The target is a DUF402 domain-containing protein from Herpetosiphon: MSLAAYPLMAIHGFKWPKRPTAQATGYLLGADRFGHWLGISAGSAWHHSNGQQGIFEQAFVKLIPSHAYWSACFNLSDKLIDVDIVLPNQWNDQLVEEIDLEIDLLKMADGSIEIRDQAEFATVCQRWPMPTSFIEQVHSTTTQIYQQLQAQVEPFKHVGAQHLAQFLQHVAAEK

The starting nanobody, numbered sequentially rather than by an antibody scheme, is: EVQLVESGGGVVQPGGSLRLSCVASRIDFSKYAMAWYRQTPGNQRDWLATILTDGYTIYADSVKGRFTVSRDNAKNTVYLQMNSLRPEDTALYYCRDLRDGYWGQGTLVTVSS

Co-folded model of the target and the binder:
């Protein structure tokens, strides 16, 4: 199946509370029991609200679960899995919006797991006060995702890699 | 820096088999996912198969059922067993480490009668 068969989706990123960050485009690959899967090809452009722009050097897939406080990218790099703690994504016909809550978790190629930007989360909460329910959700989701990555629960064990491999059949290895 | 050396390419008749090897050096191989690609003249490199650090394998539709990737971490080696070869499998075959993205120099496979 060629990439032309997949609808394009705009991906608009924000930081809490809704401060614009990056914009990109991906292919809507479909959905499974874990959520919706987007494919981002190598050479795809990104644009940041601060005027910076660039391209993605490698292809990857992004999982957006329904009604969850996280999304995940699956990569062919040292950072195999990058899970962002986010508000549940908002969709319309051709656009998905994602509000990043600062913390991300990385599953590295060597099997190690890193939690990043906890200090930034604290700073953001001071600068832009956040409902207590969101703060609690950030912490509980971070703990849950860490445990799932450590225990190799799907989609983190193999399902994400399967979606990435299927997407790679349509795209160049890298630019 | 990783160094990857492929071997095992050659000339084979349609329906035949070959086993490619890729030896990796200067890395802790057990911590690297590895992949096989191939390239025909004038084209981009096509992904064929991936083997994860836990041994889980994933294949492109074009080779599923005919090709098998495996690894021997004690020998720092990834293998590609190619069966039921077809003329369209003629290509330069590359292994790639998926952590740092390095390529080997390739090994040529020619399938012709």
């Amino acid at each position: 199946m060629s990439l032309a068969a997949y609808p394009l989706m705009a991906i608009h990123g924000f930081k809490w509370p809704k401060r614009p960050t990056a914009q990109a485009t991906g292919y809507l690959l479909g959905a499974d029991r874990f959520g919706h899967w987007l494919g981002i090809s190598a050479g795809s452009a990104w644009h940041h609200s601060n005027g910076q722009q660039g391209i993605f050097e490698q292809a990857f897939v992004k999982l957006i679960p329904s009604h969850a406080y996280w999304s995940a990218c699956f990569n062919l790099s040292d950072k195999l899995i990058d899970v962002d703690i986010v508000l549940p994504n908002q969709w319309n016909d051709q656009l998905v919006e994602e509000i990043d809550l600062e913390i991300d978790l990385l599953k590295m190629a060597d099997g190690s797991i890193e939690i990043r930007d906890q200090a930034e989360f604290a700073t953001v909460c001071q600068r832009w006060p956040m409902p207590t329910s969101f703060i609690e959700q950030v912490h509980s989701t971070t703990t849950q995702i860490y445990q799932q990555l450590q225990a190799q629960v799907e989609p983190f064990k193999h399902v994400g890699a399967q979606h990435l491999a299927q997407f790679l059949q349509h795209v160049a290895a890298e630019k | 820096e990783v160094q990857l050396v492929e071997s095992g390419g050659g000339v084979v008749q349609p329906g035949g088999s070959l086993r490619l090897s890729c030896v990796a050096s200067r890395i802790d191989f057990s911590k690297y996912a590895m992949a096989w690609y191939r390239q025909t003249p004038g084209n981009q490199r096509d992904w064929l198969a991936t083997i994860l650090t836990d041994g889980y394998t994933i294949y492109a539709d074009s080779v599923k059922g005919r090709f098998t990737v495996s690894r021997d971490n004690a020998k720092n080696t990834v293998y590609l067993q190619m069966n039921s070869l077809r003329p369209e499998d003629t290509a330069l075959y590359y292994c790639r480490d998926l952590r740092d993205g390095y390529w080997g120099q390739g090994t040529l496979v020619t399938v012709s009668s």

Every structure and binding outcome here comes from computation, not experiment.

## Step 1: CDR1 and CDR3

The model says Ser30Asp + Arg99Gln strengthens the interface. The starting nanobody has no reliable placement on the target, but this one does, with its CDR3 Gln99 hydrogen-bonding to target Ser77. Asp30, in CDR1, makes no lasting contact. That suggests a shorter, neutral side chain suits position 99, though neither swap is tested alone. We carry both forward as our baseline.

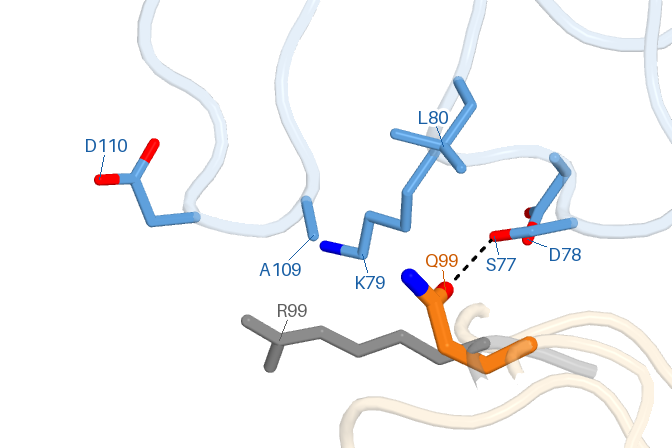
Arg99Gln near target Ser77, Asp78, Ala109 and Asp110, with the old side chain gray, the new one orange and the target blue. Only one of the repeated predictions is pictured each time, with dashes for its possible hydrogen bonds; the text goes by what most predictions agree on, which may be fewer bonds.

## Step 2: Either side of Gln99

So, Leu98Ile + Asp100Asn versus the baseline: the variant is predicted to bind far more weakly. In the baseline, the nanobody's Leu98 rests against target Leu76 and forms a backbone hydrogen bond with target Ser77, while its Asp100 only grazes target Gln58. The variant has no dependable pose. Isoleucine branches closer to the backbone, which may disturb that hydrogen bond.

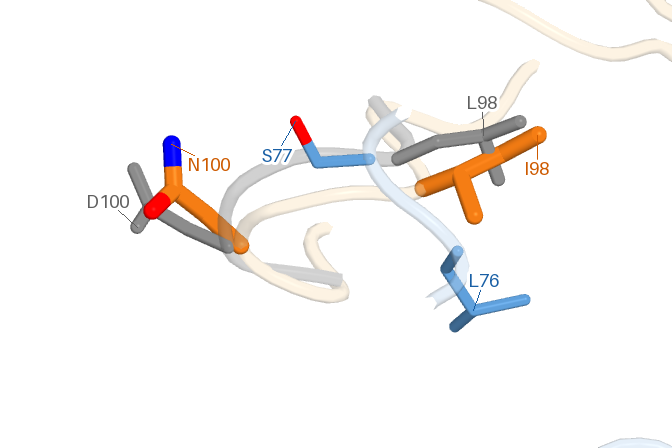
Leu98Ile + Asp100Asn laid onto the baseline pose, beside target Leu76 and Ser77.

## Step 3: The polar pair in CDR2

Against the baseline, Thr53Phe + Asp54Gln likely loses on binding, by a wide predicted margin. The nanobody's Thr53 hydrogen-bonds to target Asp78 and touches Lys79, while its Asp54 hydrogen-bonds to target His158. Phenylalanine has no hydroxyl, and glutamine is longer than aspartate and uncharged. Either change could explain why the model can no longer place the binder.

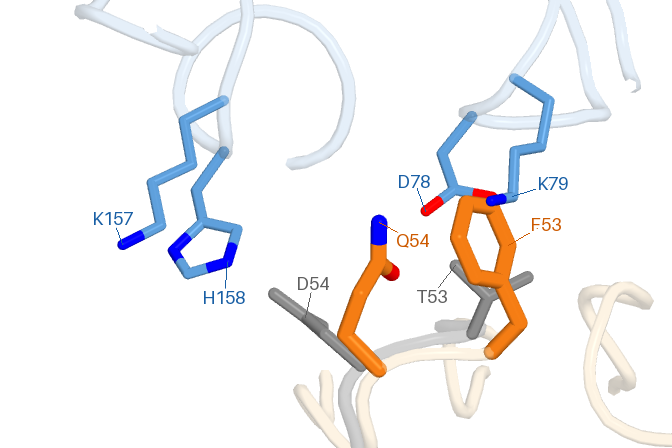
Thr53Phe + Asp54Gln overlaid on the baseline pose, with target Asp78, Lys79 and His158.

## Step 4: CDR2 along the helix

The swaps Leu52Ile + Tyr56Gly + Ile58Leu sharply reduce predicted affinity. All three original residues lie against a target helix: Leu52 meets its Ala161 and the nearby loop's Asp78, Tyr56 covers His158 and Gln162, and Ile58 touches Ala161, Gln162 and Ala165. No clear pose survives. Deleting the ring is the obvious suspect, but altered branching on either side could matter too.

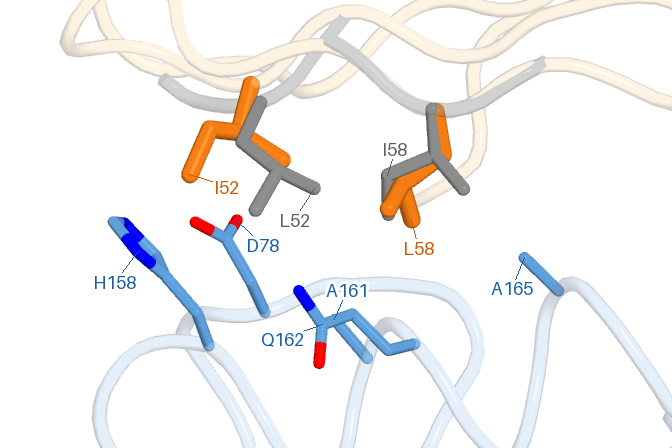
Leu52Ile + Ile58Leu on the baseline pose, with target Asp78, Ala161, Gln162 and Ala165.

## Step 5: Two leucines

The model says Leu52Val + Leu98Trp greatly weakens the interface. The binder no longer settles into a definite position. Valine may fall short of target Asp78 and Ala161, while tryptophan may crowd the spot beside target Leu76.

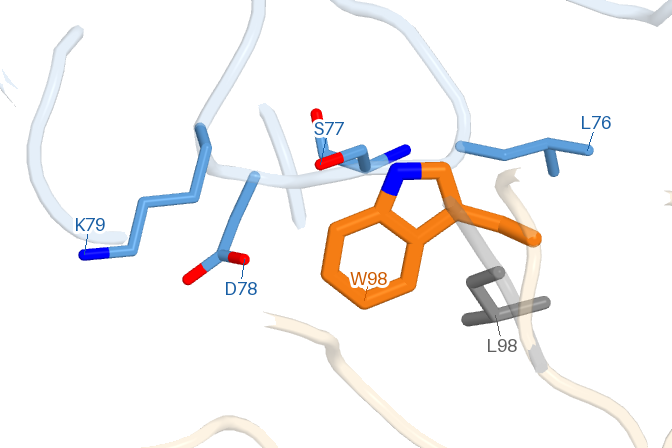
Leu98Trp laid onto the baseline pose, along target Leu76 through Lys79.

## Step 6: Two aromatic rings

So, Leu52Phe + Leu98Tyr versus the baseline: the variant is expected to bind much more weakly. Rings replace the leucines facing target Ala161 and Leu76, and the pose becomes uncertain. Because both contacts change together, we cannot tell from this step which ring is responsible.

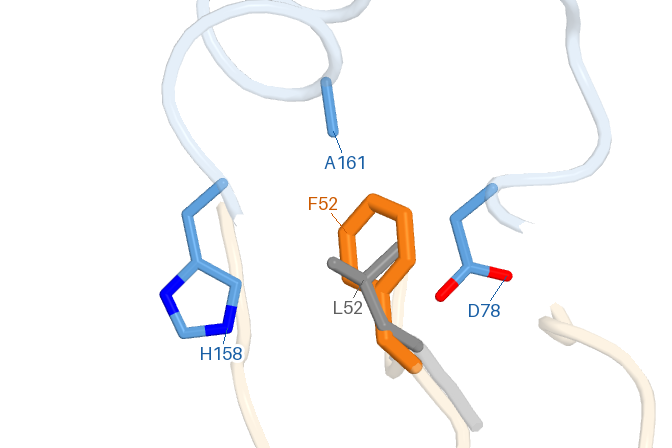
Leu52Phe on the baseline pose, near target Asp78, His158 and Ala161.

## Step 7: An acid at position 98

Against the baseline, Leu52Ile + Leu98Asp is predicted to lose heavily on binding. Aspartate puts a charge where leucine met the target's hydrophobic Leu76, not far from its acidic Asp78. That could account for the lack of a reliable pose, although isoleucine also reshapes the side chain facing target Ala161.

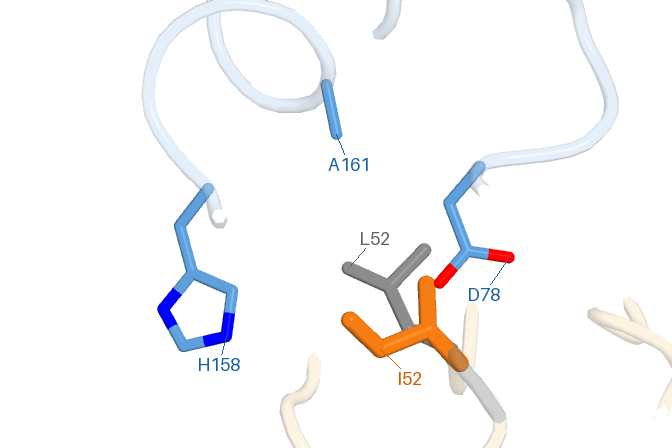
Leu52Ile overlaid on the baseline pose, with target Asp78, His158 and Ala161.

## Step 8: A hydroxyl and a lysine

The pair Tyr56Phe + Leu98Lys greatly reduces computed affinity. Phenylalanine keeps the ring that lay against target His158 but lacks the hydroxyl for bonding to Gln162. Lysine brings a positive charge toward target Leu76. With no convincing pose here either, position 98 may dislike charge of either sign.

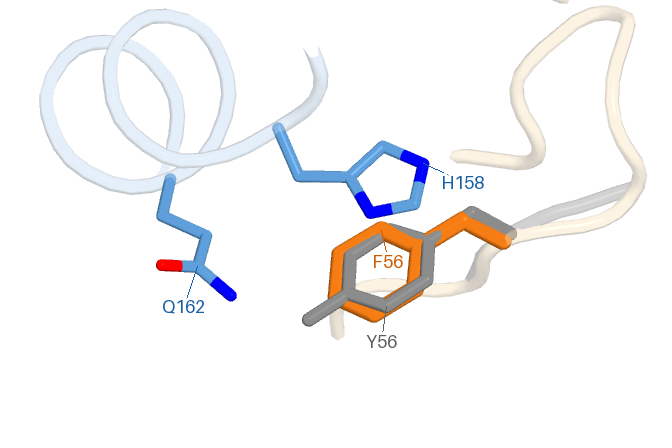
Tyr56Phe on the baseline pose, beside target His158 and Gln162.

## Step 9: Positions 52 and 54

The model says Leu52Ile + Asp54Ala weakens the interface severely. Alanine cannot make aspartate's hydrogen bond to target His158, and isoleucine may fit poorly against target Asp78 and Ala161. The binder loses its defined placement, and either swap could be the cause.

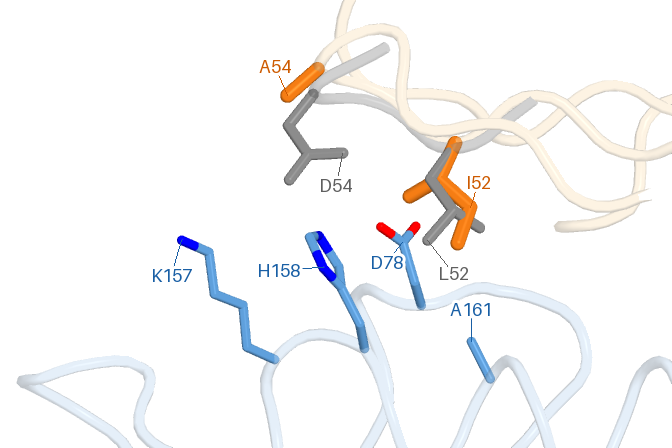
Leu52Ile + Asp54Ala laid onto the baseline pose, with target Asp78, His158 and Ala161.

## Step 10: Proline and lysine in CDR2

So, Leu52Pro + Tyr56Lys versus the baseline: modelled binding is far weaker. Proline shortens the reach toward target Ala161 and may distort CDR2, while lysine offers no flat face to target His158 and Gln162. No trustworthy pose emerges.

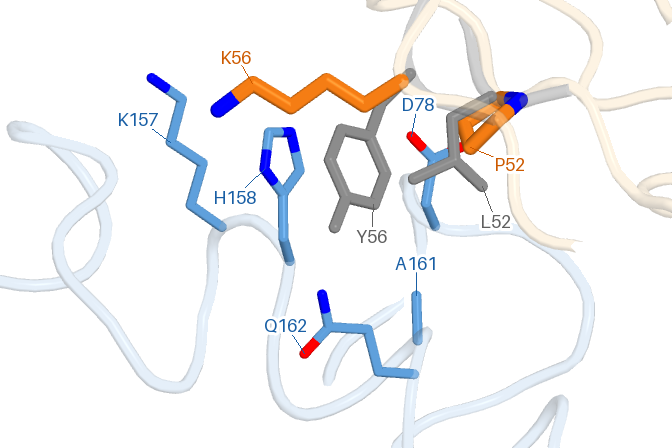
Leu52Pro + Tyr56Lys on the baseline pose, near target Asp78, His158, Ala161 and Gln162.

## Step 11: Rings in CDR3

Against the baseline, Arg96Tyr + Leu98Phe is expected to lose badly on binding. The nanobody's Arg96 forms a salt bridge with target Glu174, which tyrosine cannot reproduce, and phenylalanine adds bulk beside target Leu76. The model cannot place this variant with confidence. That holds for every replacement of Leu98, so the salt bridge's own worth stays uncertain.

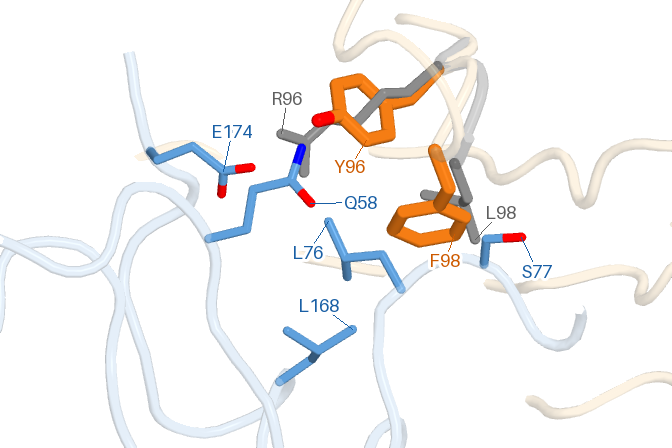
Arg96Tyr + Leu98Phe overlaid on the baseline pose, with target Leu76, Ser77 and Glu174.

## Step 12: CDR1 and CDR2

The combination Asp28Ile + Leu52Phe + Tyr56Phe greatly enhances predicted affinity. Where Leu52 touched target Asp78 and Ala161, Phe52 meets Leu80 and Ala161, a more hydrophobic pairing. Phe56 gives up the hydrogen bond to target Gln162 but still lies against it and His158. Position 28 makes no lasting contact before or after.

The pose also shifts. The nanobody's Tyr32 now touches target Asp110, and its Ala33 forms a backbone hydrogen bond with target Ala109. Framework Trp47 trades target Gln169 for Leu76, while framework Tyr37 and Gln44 leave target Ala173 and Ala172.

Better hydrophobic packing is a plausible reason, but no single swap can claim the gain. The result does point to Leu98Tyr as the likelier problem in step 6. All three swaps join the baseline.

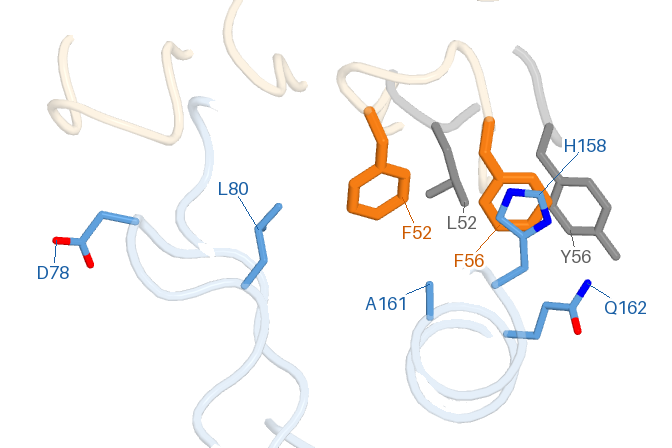
Leu52Phe + Tyr56Phe with target Asp78, Leu80, His158, Ala161 and Gln162.

## Step 13: Charge and size in CDR2

The model says Asp54Arg + Phe56Val + Ile58Ala weakens the interface drastically. Arginine reverses the charge of the residue bonded to target His158. Valine and alanine shrink the surface that covered the target helix from His158 to Ala165. Losing both kinds of contact may be why no firm pose remains.

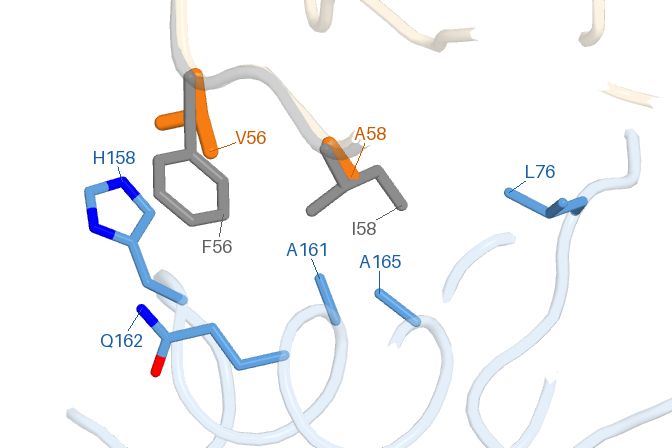
Phe56Val + Ile58Ala on the baseline pose, with target His158, Ala161, Gln162 and Ala165.

## Step 14: One swap in each CDR

So, Ala33Ser + Phe56Tyr + Gln99Arg versus the baseline: predicted binding is much weaker. In the baseline, Gln99 now hydrogen-bonds to the backbone of target Ala109 and Asp110, and the nanobody's Ala33 nestles against Ala109. Arginine may be too long there, serine adds polarity, and tyrosine returns a hydroxyl near target Gln162. Like the starting design, which also has Arg99, this variant lacks a reliable pose.

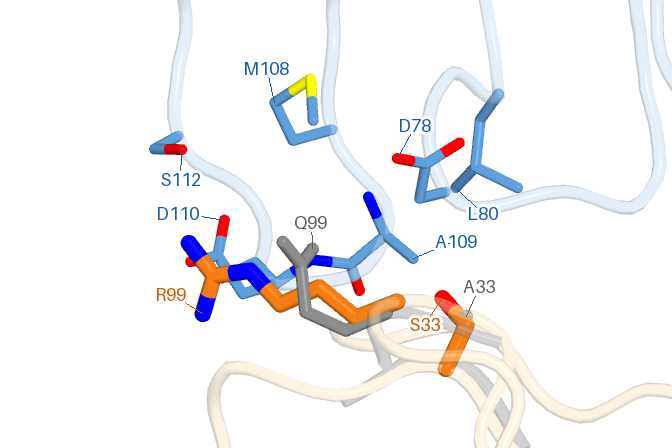
Ala33Ser + Gln99Arg laid onto the baseline pose, near target Met108, Ala109 and Asp110.

## Step 15: Positions 32 and 100

Against the baseline, Tyr32Gly + Asp100Arg likely wins on binding, according to the model. Tyr32 leaned on target Asp110, whereas Gly32 only brushes Ala109 and Asp110. Position 100 has no persistent contact either way, so the contacts do not explain the gain. Glycine might relieve crowding, or a more positive binder might suit the acidic target loops. We keep both swaps.

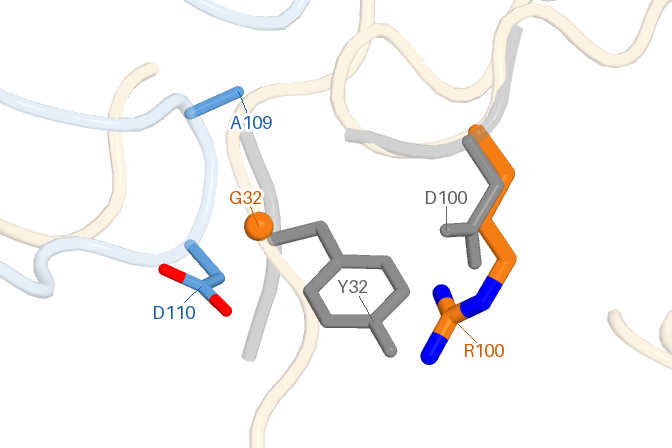
Tyr32Gly + Asp100Arg with target Ala109 and Asp110.

## Step 16: A hydroxyl and a methyl

The pair Phe56Tyr + Ile58Val strongly reduces predicted affinity. This variant adopts a different pose. Its Tyr56 touches target His158 and Ala161 and hydrogen-bonds to Gln162, while Val58 keeps target Ala165 but loses Ala161. The added hydrogen bond apparently does not make up for the altered packing, though we cannot separate the two swaps.

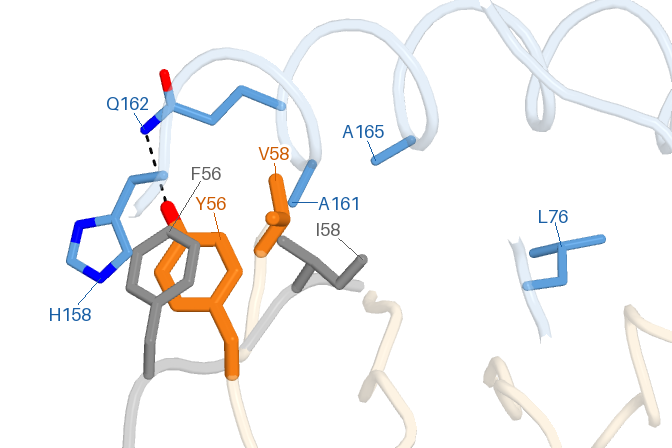
Phe56Tyr + Ile58Val with target His158, Ala161, Gln162 and Ala165.

## What this target wants

The best design comes from step 15 and carries Asp28Ile + Ser30Asp + Tyr32Gly + Leu52Phe + Tyr56Phe + Arg99Gln + Asp100Arg. Its interface is modelled with confidence, and it is predicted to bind far better than the start.

Its sequence is: EVQLVESGGGVVQPGGSLRLSCVASRIIFDKGAMAWYRQTPGNQRDWLATIFTDGFTIYADSVKGRFTVSRDNAKNTVYLQMNSLRPEDTALYYCRDLQRGYWGQGTLVTVSS

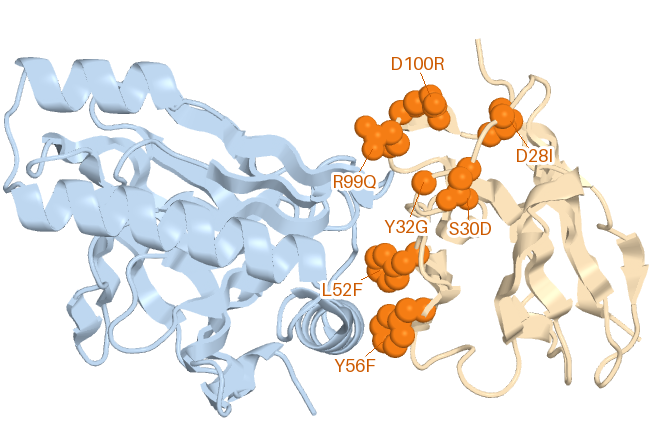
The final complex, with the target pale blue, the binder pale orange and side chains that differ from the start as orange spheres.

The predictions favor a hydrophobic CDR2 face along the target helix: Phe52 against target Leu80 and Ala161, Phe56 against His158 and Gln162, and Ile58 against Ala161 and Ala165. Beside them, the binder's short, acidic Asp54 hydrogen-bonds to target His158.

Around target Leu76, they favor uncharged packing from the binder's Trp47, Thr50 and Leu98, whose backbone now bonds to target Asp78. At the target's Ala109 and Asp110 loop, they favor a small Ala33 and a neutral Gln99 for hydrogen bonds to its backbone, with Thr53 alongside. The binder's Arg96 and Tyr37 hold target Glu174, and its Asp61 bonds to target Gln169.

The predictions argue against replacing the binder's Leu98 or Asp54, shrinking its side chains at 52, 56 and 58, or returning arginine to 99. Since every step combines swaps, these are patterns across variants rather than isolated effects.